Design review of a minibinder against a cyanobacterial XRE family regulator

The target was an XRE family transcriptional regulator from Cyanobacteriota, or possibly one domain of it.

Target sequence: MVNKTVGLRQPEVSDLIRKLRHLTGLSQEQFAATLGVAFSTINRWENGHMQPSPLALKQIQTMLNELSHSPVIEVREQSQTLLDHYFSRLELRV

Starting binder, 83 residues: QSKLTFEELIKSILEGKEKLKELIKEKVGEGKSDEEIEDYYYSLMDNEENFKEGLKKIEDEELKKALKAYYYYNAEKLKEIFQ

Computed backbone of the complex, before any changes:
Amino acid sequence: MVNKTVGLRQPEVSDLIRKLRHLTGLSQEQFAATLGVAFSTINRWENGHMQPSPLALKQIQTMLNELSHSPVIEVREQSQTLLDHYFSRLELRV
Amino acid sequence: QSKLTFEELIKSILEGKEKLKELIKEKVGEGKSDEEIEDYYYSLMDNEENFKEGLKKIEDEELKKALKAYYYYNAEKLKEIFQ
């Protein structure tokens, strides 16, 4: 096995972040504001130059959980798919 | 009158995205698939630097005006929710 296989890794984290942001329709600056992080942090997460902390991953999971109750069926279904794919195999540490 | 919730803002943003994608397709995207139009949308909207640079390349004034109004309106509304 060439890469580590523990939990979320690049590019999986980059995919999660980009997909969640696109699900919300927000720019990187706007998405950063919703999570309370710097714009450069979101940019680095999406480009694979930085890993989110366990606290940041919990914030992402919380946002996905809220979106999974959306009245818009596509938002609800896509957020649930992201939760199942990225968080069902990994416990967040805080 | 009443403040938008985050979820209400997201719904509004996504509705506006679909209208902009139609305008993009009409003005610069003839013959493009929906996926190609969506990729173009995100190439402009991913961040402010990309947005400003991308606007310089757009000649259609109706499209430029719509993109600017949408981008900065959403930024203003998001600021009202979080600061």
């Amino acid at each position: 096995m060439v890469n580590k296989t523990v939990g979320l890794r690049q590019p999986e984290v980059s995919d999660l972040i980009r997909k969640l942001r696109h699900l919300t329709g927000l720019s990187q600056e706007q998405f950063a504001a919703t999570l309370g992080v710097a714009f450069s942090t979101i940019n680095r997460w999406e480009n694979g130059h930085m890993q989110p902390s366990p606290l940041a991953l919990k914030q992402i999971q919380t946002m996905l959980n809220e979106l999974s109750h959306s009245p818009v069926i596509e938002v609800r279904e896509q957020s649930q798919t992201l939760l199942d794919h990225y968080f069902s195999r990994l416990e967040l540490r805080v | 009158q009443s403040k938008l919730t985050f979820e209400e803002l997201i719904k509004s943003i996504l509705e506006g995205k679909e209208k902009l994608k139609e305008l993009i397709k009409e003005k610069v995207g003839e013959g493009k698939s929906d996926e190609e139009i969506e990729d173009y949308y995100y190439s402009l909207m991913d961040n402010e630097e990309n947005f400003k640079e991308g606007l310089k390349k757009i000649e259609d004034e109706e499209l430029k005006k719509a993109l600017k109004a949408y981008y900065y309106y959403n930024a203003e509304k998001l600021k009202e929710i979080f600061q």

The site centered on the target loop G25, L26 and S27 and its flanking helices, with target R21, H22 and T24 on one side and target Q28, E29, Q30 and T34 on the other. The starting binder met it with F6, I10, I13 and L14 from helix 1, Y42 and D46 from helix 2, the adjacent N47 and E48, and Y71, L78 and F82 from helix 4. Below, residues belong to the binder unless marked as the target's. All structures and effects on binding were computed, and none was tested experimentally.

1. On this prediction, E7L+I10H+F82Q would make binding far weaker than in the starting design. I10 had rested against target T24 and L26, and F82 against target T34, while E7 only grazed target S70 and P71. The variant could not be placed reliably. Making two hydrophobic contacts more polar was a plausible cause, although no replacement was isolated.

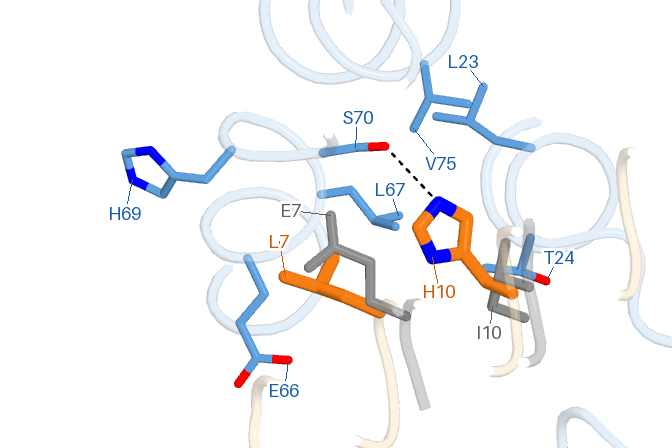
I10H and E7L near target T24, E66, L67 and S70, with old side chains in gray, new ones in orange and target residues in blue. Only one of the repeated predictions is pictured each time, with dashes for its possible hydrogen bonds; a bond that most other predictions lack is treated as absent in the text.

2. The L9F+E22K+Y71D variant showed greatly reduced predicted binding and had no dependable pose. Of the original residues, only Y71 had made a steady contact, with target S27. Exchanging its ring for a short, charged side chain may have removed support at the target loop.

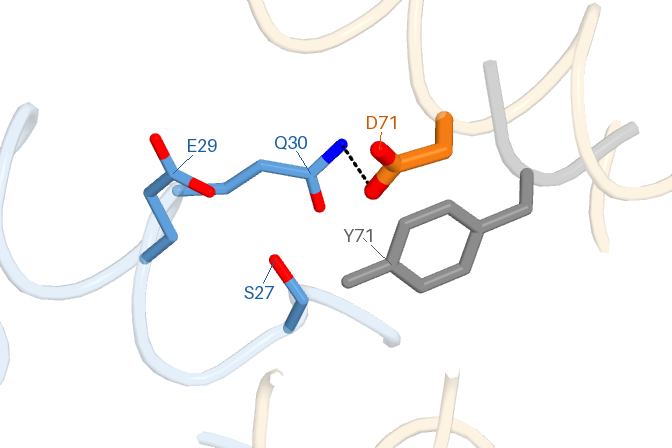
Y71D beside target S27, E29 and Q30.

3. The binder with E7L alone was predicted to outbind the starting design and became the running best. Where glutamate had skimmed the surface, leucine packed against target L67, S70 and P71, although F6 lost its packing with target L26, and L14 with target T24. A nonpolar side chain apparently suited the patch around target L67. This also pointed to I10H, F82Q or both as the problem in trial 1.

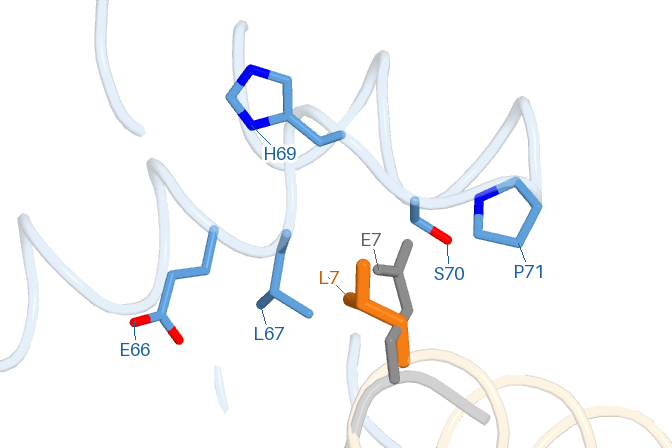
E7L beside target L67, S70 and P71.

4. The binder bearing I13V+Y42F+Y71V was expected to engage the target far less tightly than the running best. I13 had covered target G25, Y42 had hydrogen-bonded to the backbone of target H22, and Y71 had leaned on target S27. Trimming all three may have left too little support around the loop, but no credible pose emerged to show this.

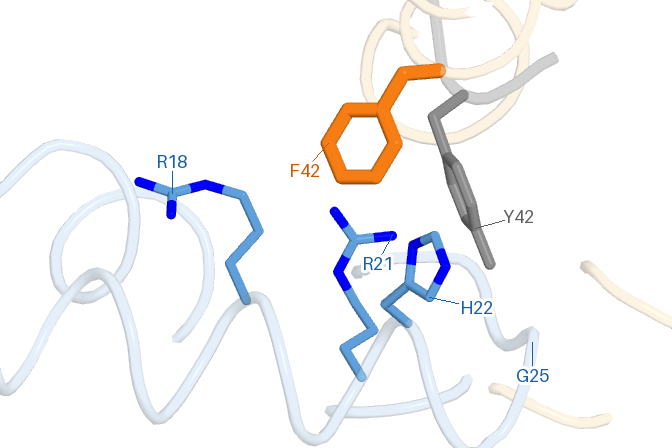
Y42F overlaid on the earlier pose, near target R21, H22 and G25.

5. On this prediction, E38H would make binding much weaker. E38, in helix 2, had no stable contact with the target, and the variant's placement was uncertain. The contacts did not explain the loss.

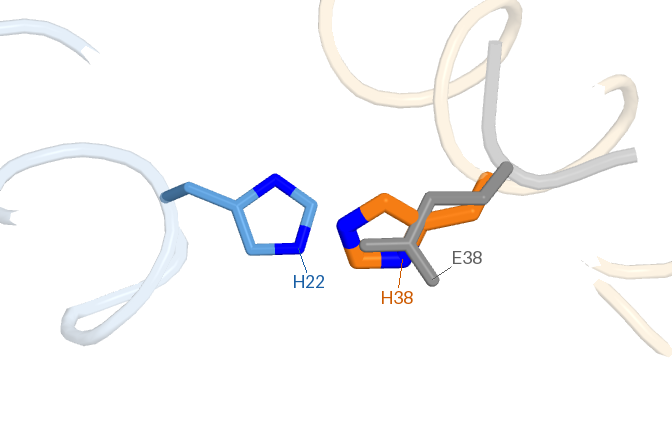
E38H overlaid on the earlier pose, with target H22.

6. The E48A+A75M+F82W variant showed sharply reduced binding in the model. A48 removed a like-charge pairing with target E29, but the backbone hydrogen bond to that residue also disappeared. M75 packed against target E29 and Q30, and W82 stayed on target T34. Elsewhere, the hydrogen bonds from Y42 to target H22 and from N47 to target Q28 were lost, suggesting that the combination disturbed the wider fit.

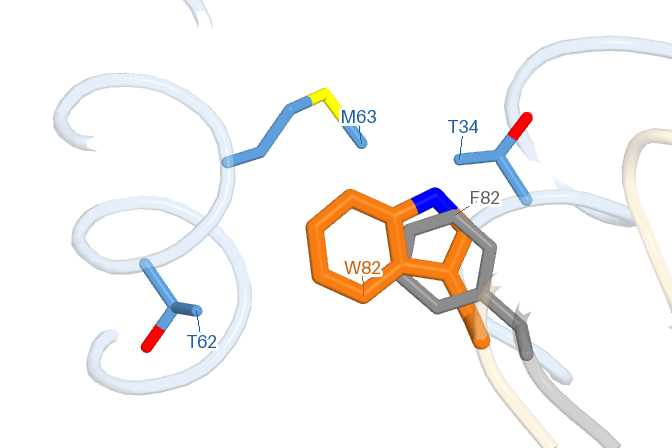
F82W near target T34, T62 and M63, with the old binder overlaid on the new pose.

7. The binder with L14D+E38L+Y70W was predicted to underperform the running best by a wide margin. L14 had lightly touched target H22 through G25 and target V75, Y70 had brushed target G25, and E38 had no steady partner. No reliable complex emerged. Placing a charge near target L23 and V75 was one possible cost among the three replacements.

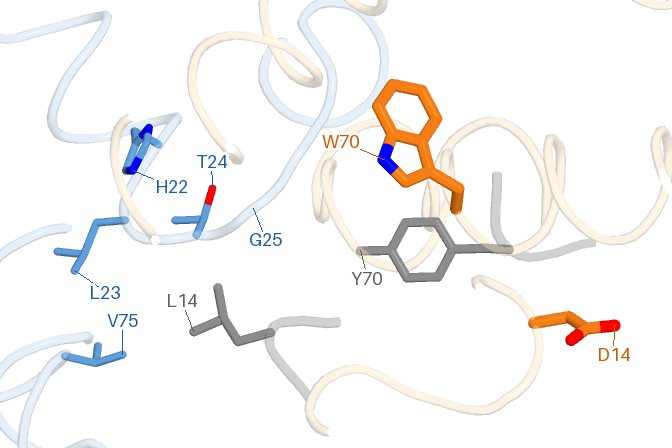
Y70W and L14D overlaid on the earlier pose, near target L23, T24, G25 and V75.

8. The binder bearing L20I+Y42F+M45I was computed to engage the target more tightly than the running best, and all three replacements were carried forward. F42 kept the ring against target H22 while giving up the hydrogen bond. I45 turned a glancing contact with target S27 into packing, I13 gained target L26, and position 20 stayed off the interface. Closer nonpolar packing around the loop probably helped, though the credit could not be divided.

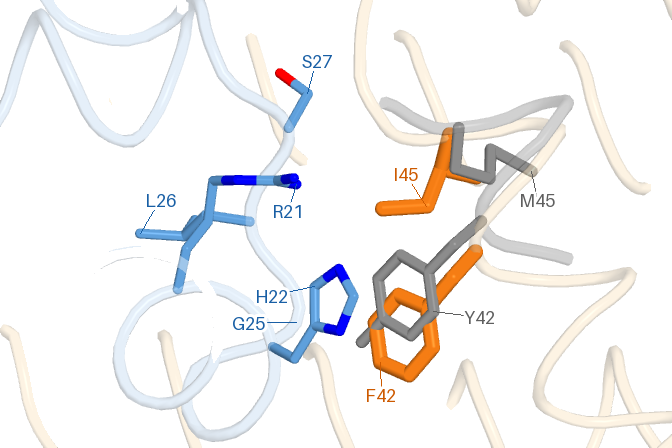
Y42F and M45I beside target H22, G25, L26 and S27.

9. On this prediction, Y41E would make binding far weaker. Y41 had only just reached target G25, and glutamate made no lasting contact, while F42 gained packing with target R21. Such small changes hardly explained the size of the loss. The tyrosine may have helped hold helix 2 in place.

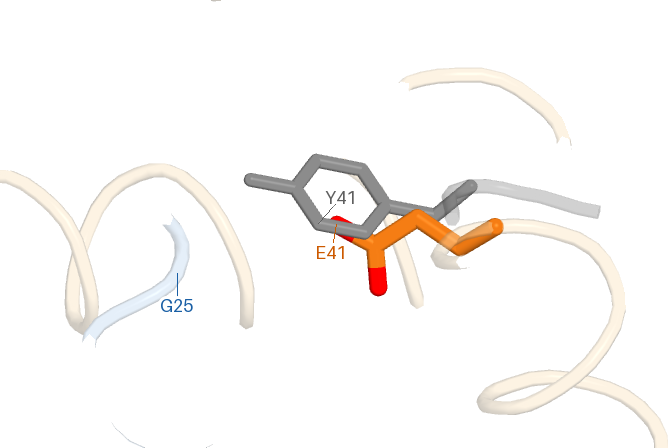
Y41E near target G25.

10. The L7M+F42Y+D46Y variant showed much poorer predicted binding, with no trustworthy pose. L7 had lain against target E66, L67 and S70, and F42 against target H22. D46 had formed a salt bridge with target R21 and a backbone-to-backbone hydrogen bond with target Q28. Tyrosine could not supply that negative charge, making D46Y a reasonable suspect.

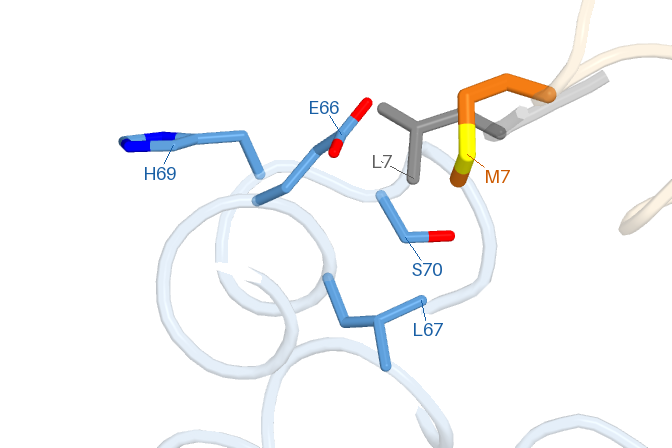
L7M overlaid on the earlier pose, near target E66, L67 and S70.

11. The binder with F42S+I45L+Y71N was expected to fall far short of the running best. F42 had covered target H22, I45 and Y71 had both met target S27, and Y71 had also hydrogen-bonded to target E29. The new contacts were uncertain, but exchanging two rings for small polar groups probably removed much of this packing surface.

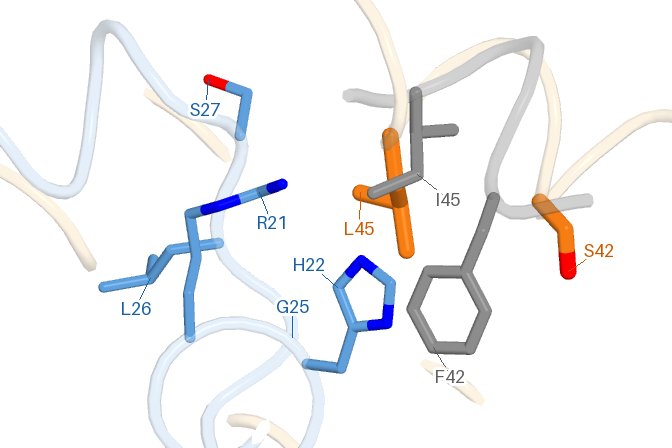
I45L and F42S near target H22, G25 and S27.

12. The binder bearing F42N+N47V+F82E engaged the modeled target far less tightly than the running best did. N42 still reached target H22. In the loop after helix 2, V47 kept packing with target Q28 but lost the hydrogen bond to it and the contact with target F39. E82 let go of target T34, and I10 of target L26. Losing either the amide at 47 or the aromatic rings could have contributed.

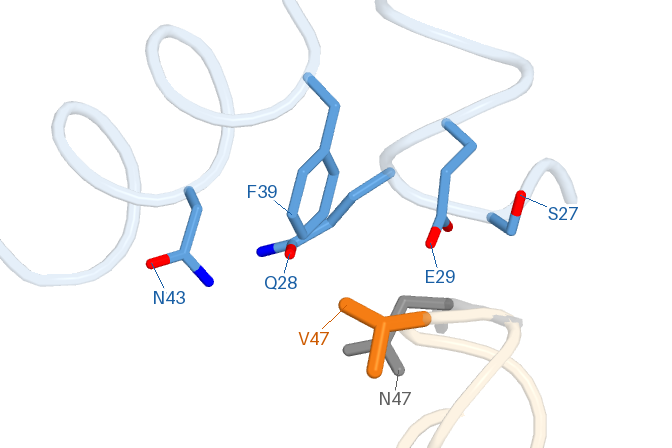
N47V beside target Q28, E29 and F39.

13. On this prediction, F42W+D46H+Y71I would weaken binding greatly. The replacements enlarged the ring at target H22, removed the acid paired with target R21, and took away the tyrosine that met target S27 and E29. Without a reliable pose these effects were inseparable, although the result echoed the loss of D46 in trial 10.

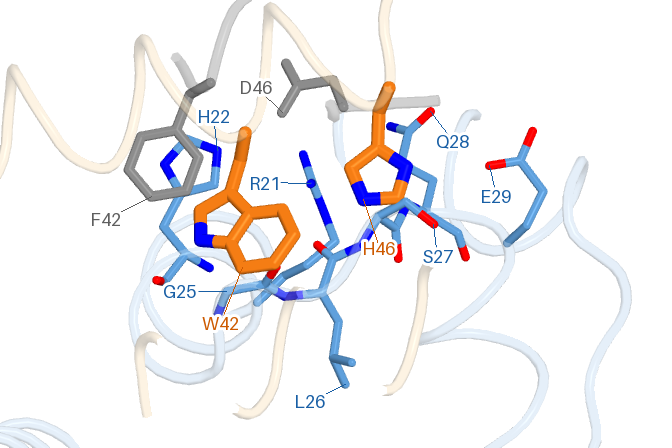
D46H and F42W overlaid on the earlier pose, near target R21, H22 and Q28.

14. The I10V+K11I+L14F variant showed heavily reduced computed binding and no settled placement. I10 had packed with target T24, L26 and L67, and K11 with target V72, while L14 sat loosely by target L23 and V75. All three new residues were hydrophobic, so this face of helix 1 seemed to depend on shape and reach as well as nonpolar character.

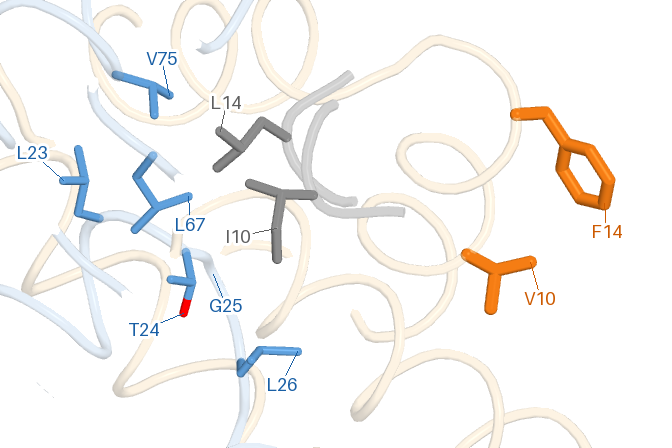
L14F and I10V overlaid on the earlier pose, near target T24, L26, L67 and V75.

15. The binder with S2N+L9F+I13V was predicted to outbind the running best and took its place. Unlike L9, F9 reached target L26, while V13 preserved the contacts with target G25 and L26. Position 2 remained off the interface. Y71 gained a hydrogen bond to target S27, and L78 gained packing with target A33. The larger ring beside a smaller neighbor may have fitted the loop better. With I13V and Y42F now both accepted, Y71V became the likeliest liability in trial 4, though the backgrounds differed.

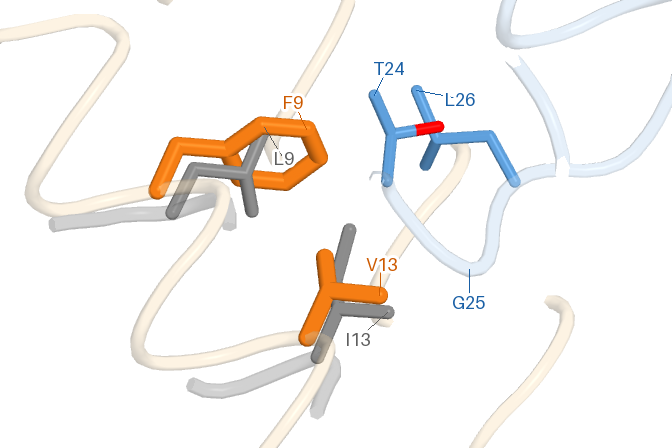
I13V and L9F beside target T24, G25 and L26.

16. The binder bearing L7Y+F42Y+F82W was expected to hold the target much less tightly than the running best. Y7 exchanged target L67 for target P71, while Y42 and W82 kept their predecessors' partners. N47 lost both its hydrogen bond and its packing with target Q28. The added bulk may have shifted the binder, outweighing any relief as E48 lost its like-charge pairing with target E29.

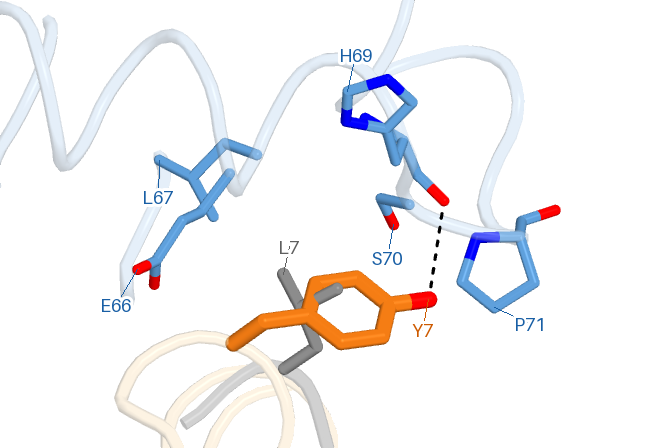
L7Y near target E66, L67, S70 and P71.

17. On this prediction, F42Y alone would make binding weaker. The ring still lay on target H22 and G25, but its original hydrogen bond did not return. D46 lost the salt bridge to target R21 and N47 lost its hold on target Q28, as both picked up contacts with target E29. The hydroxyl thus appeared to unsettle the neighboring polar contacts. The larger loss in trial 16 suggested a further cost from L7Y, F82W or both.

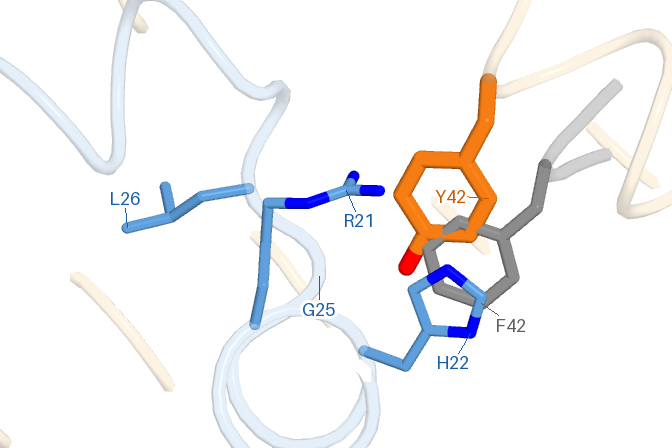
F42Y beside target R21, H22 and G25.

The best design overall came from trial 15. It carried S2N+E7L+L9F+I13V+L20I+Y42F+M45I, had a confidently modeled interface, and was predicted to bind far better than the starting design.

Final sequence: QNKLTFLEFIKSVLEGKEKIKELIKEKVGEGKSDEEIEDYYFSLIDNEENFKEGLKKIEDEELKKALKAYYYYNAEKLKEIFQ

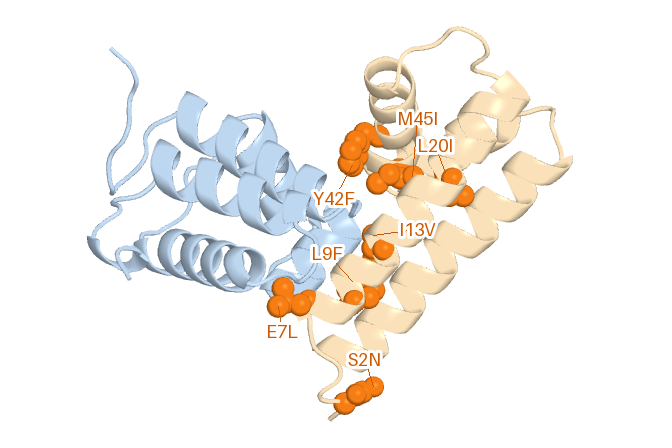
The final complex, with the target in pale blue, the binder in pale orange and side chains that differ from the start as orange spheres.

The predictions favored a closely fitted nonpolar face on helix 1, with F9, I10 and V13 around target L26, and F6, L7 and I10 against target L67. Leucine at 7 was the only improvement obtained from a single replacement. On helix 2 they favored phenylalanine over tyrosine at 42, against target H22 and G25, accompanied by I45 on target S27. Helix 4 supplied L78 and F82 as hydrophobic cover for target T34.

The favored polar contacts were an acid at 46 for target R21, an amide at 47 for target Q28, and tyrosines at 41 and 71, which in the final model hydrogen-bonded to the backbone of target G25 and to target S27, respectively.

The predictions argued directly against E38H, Y41E and F42Y, the first two showing that sparse contact did not make a position safe to change. On the weaker evidence of combined replacements, they also disfavored replacing I10, D46, N47 or Y71, putting small polar residues at 42, and putting polar residues or tryptophan at 82.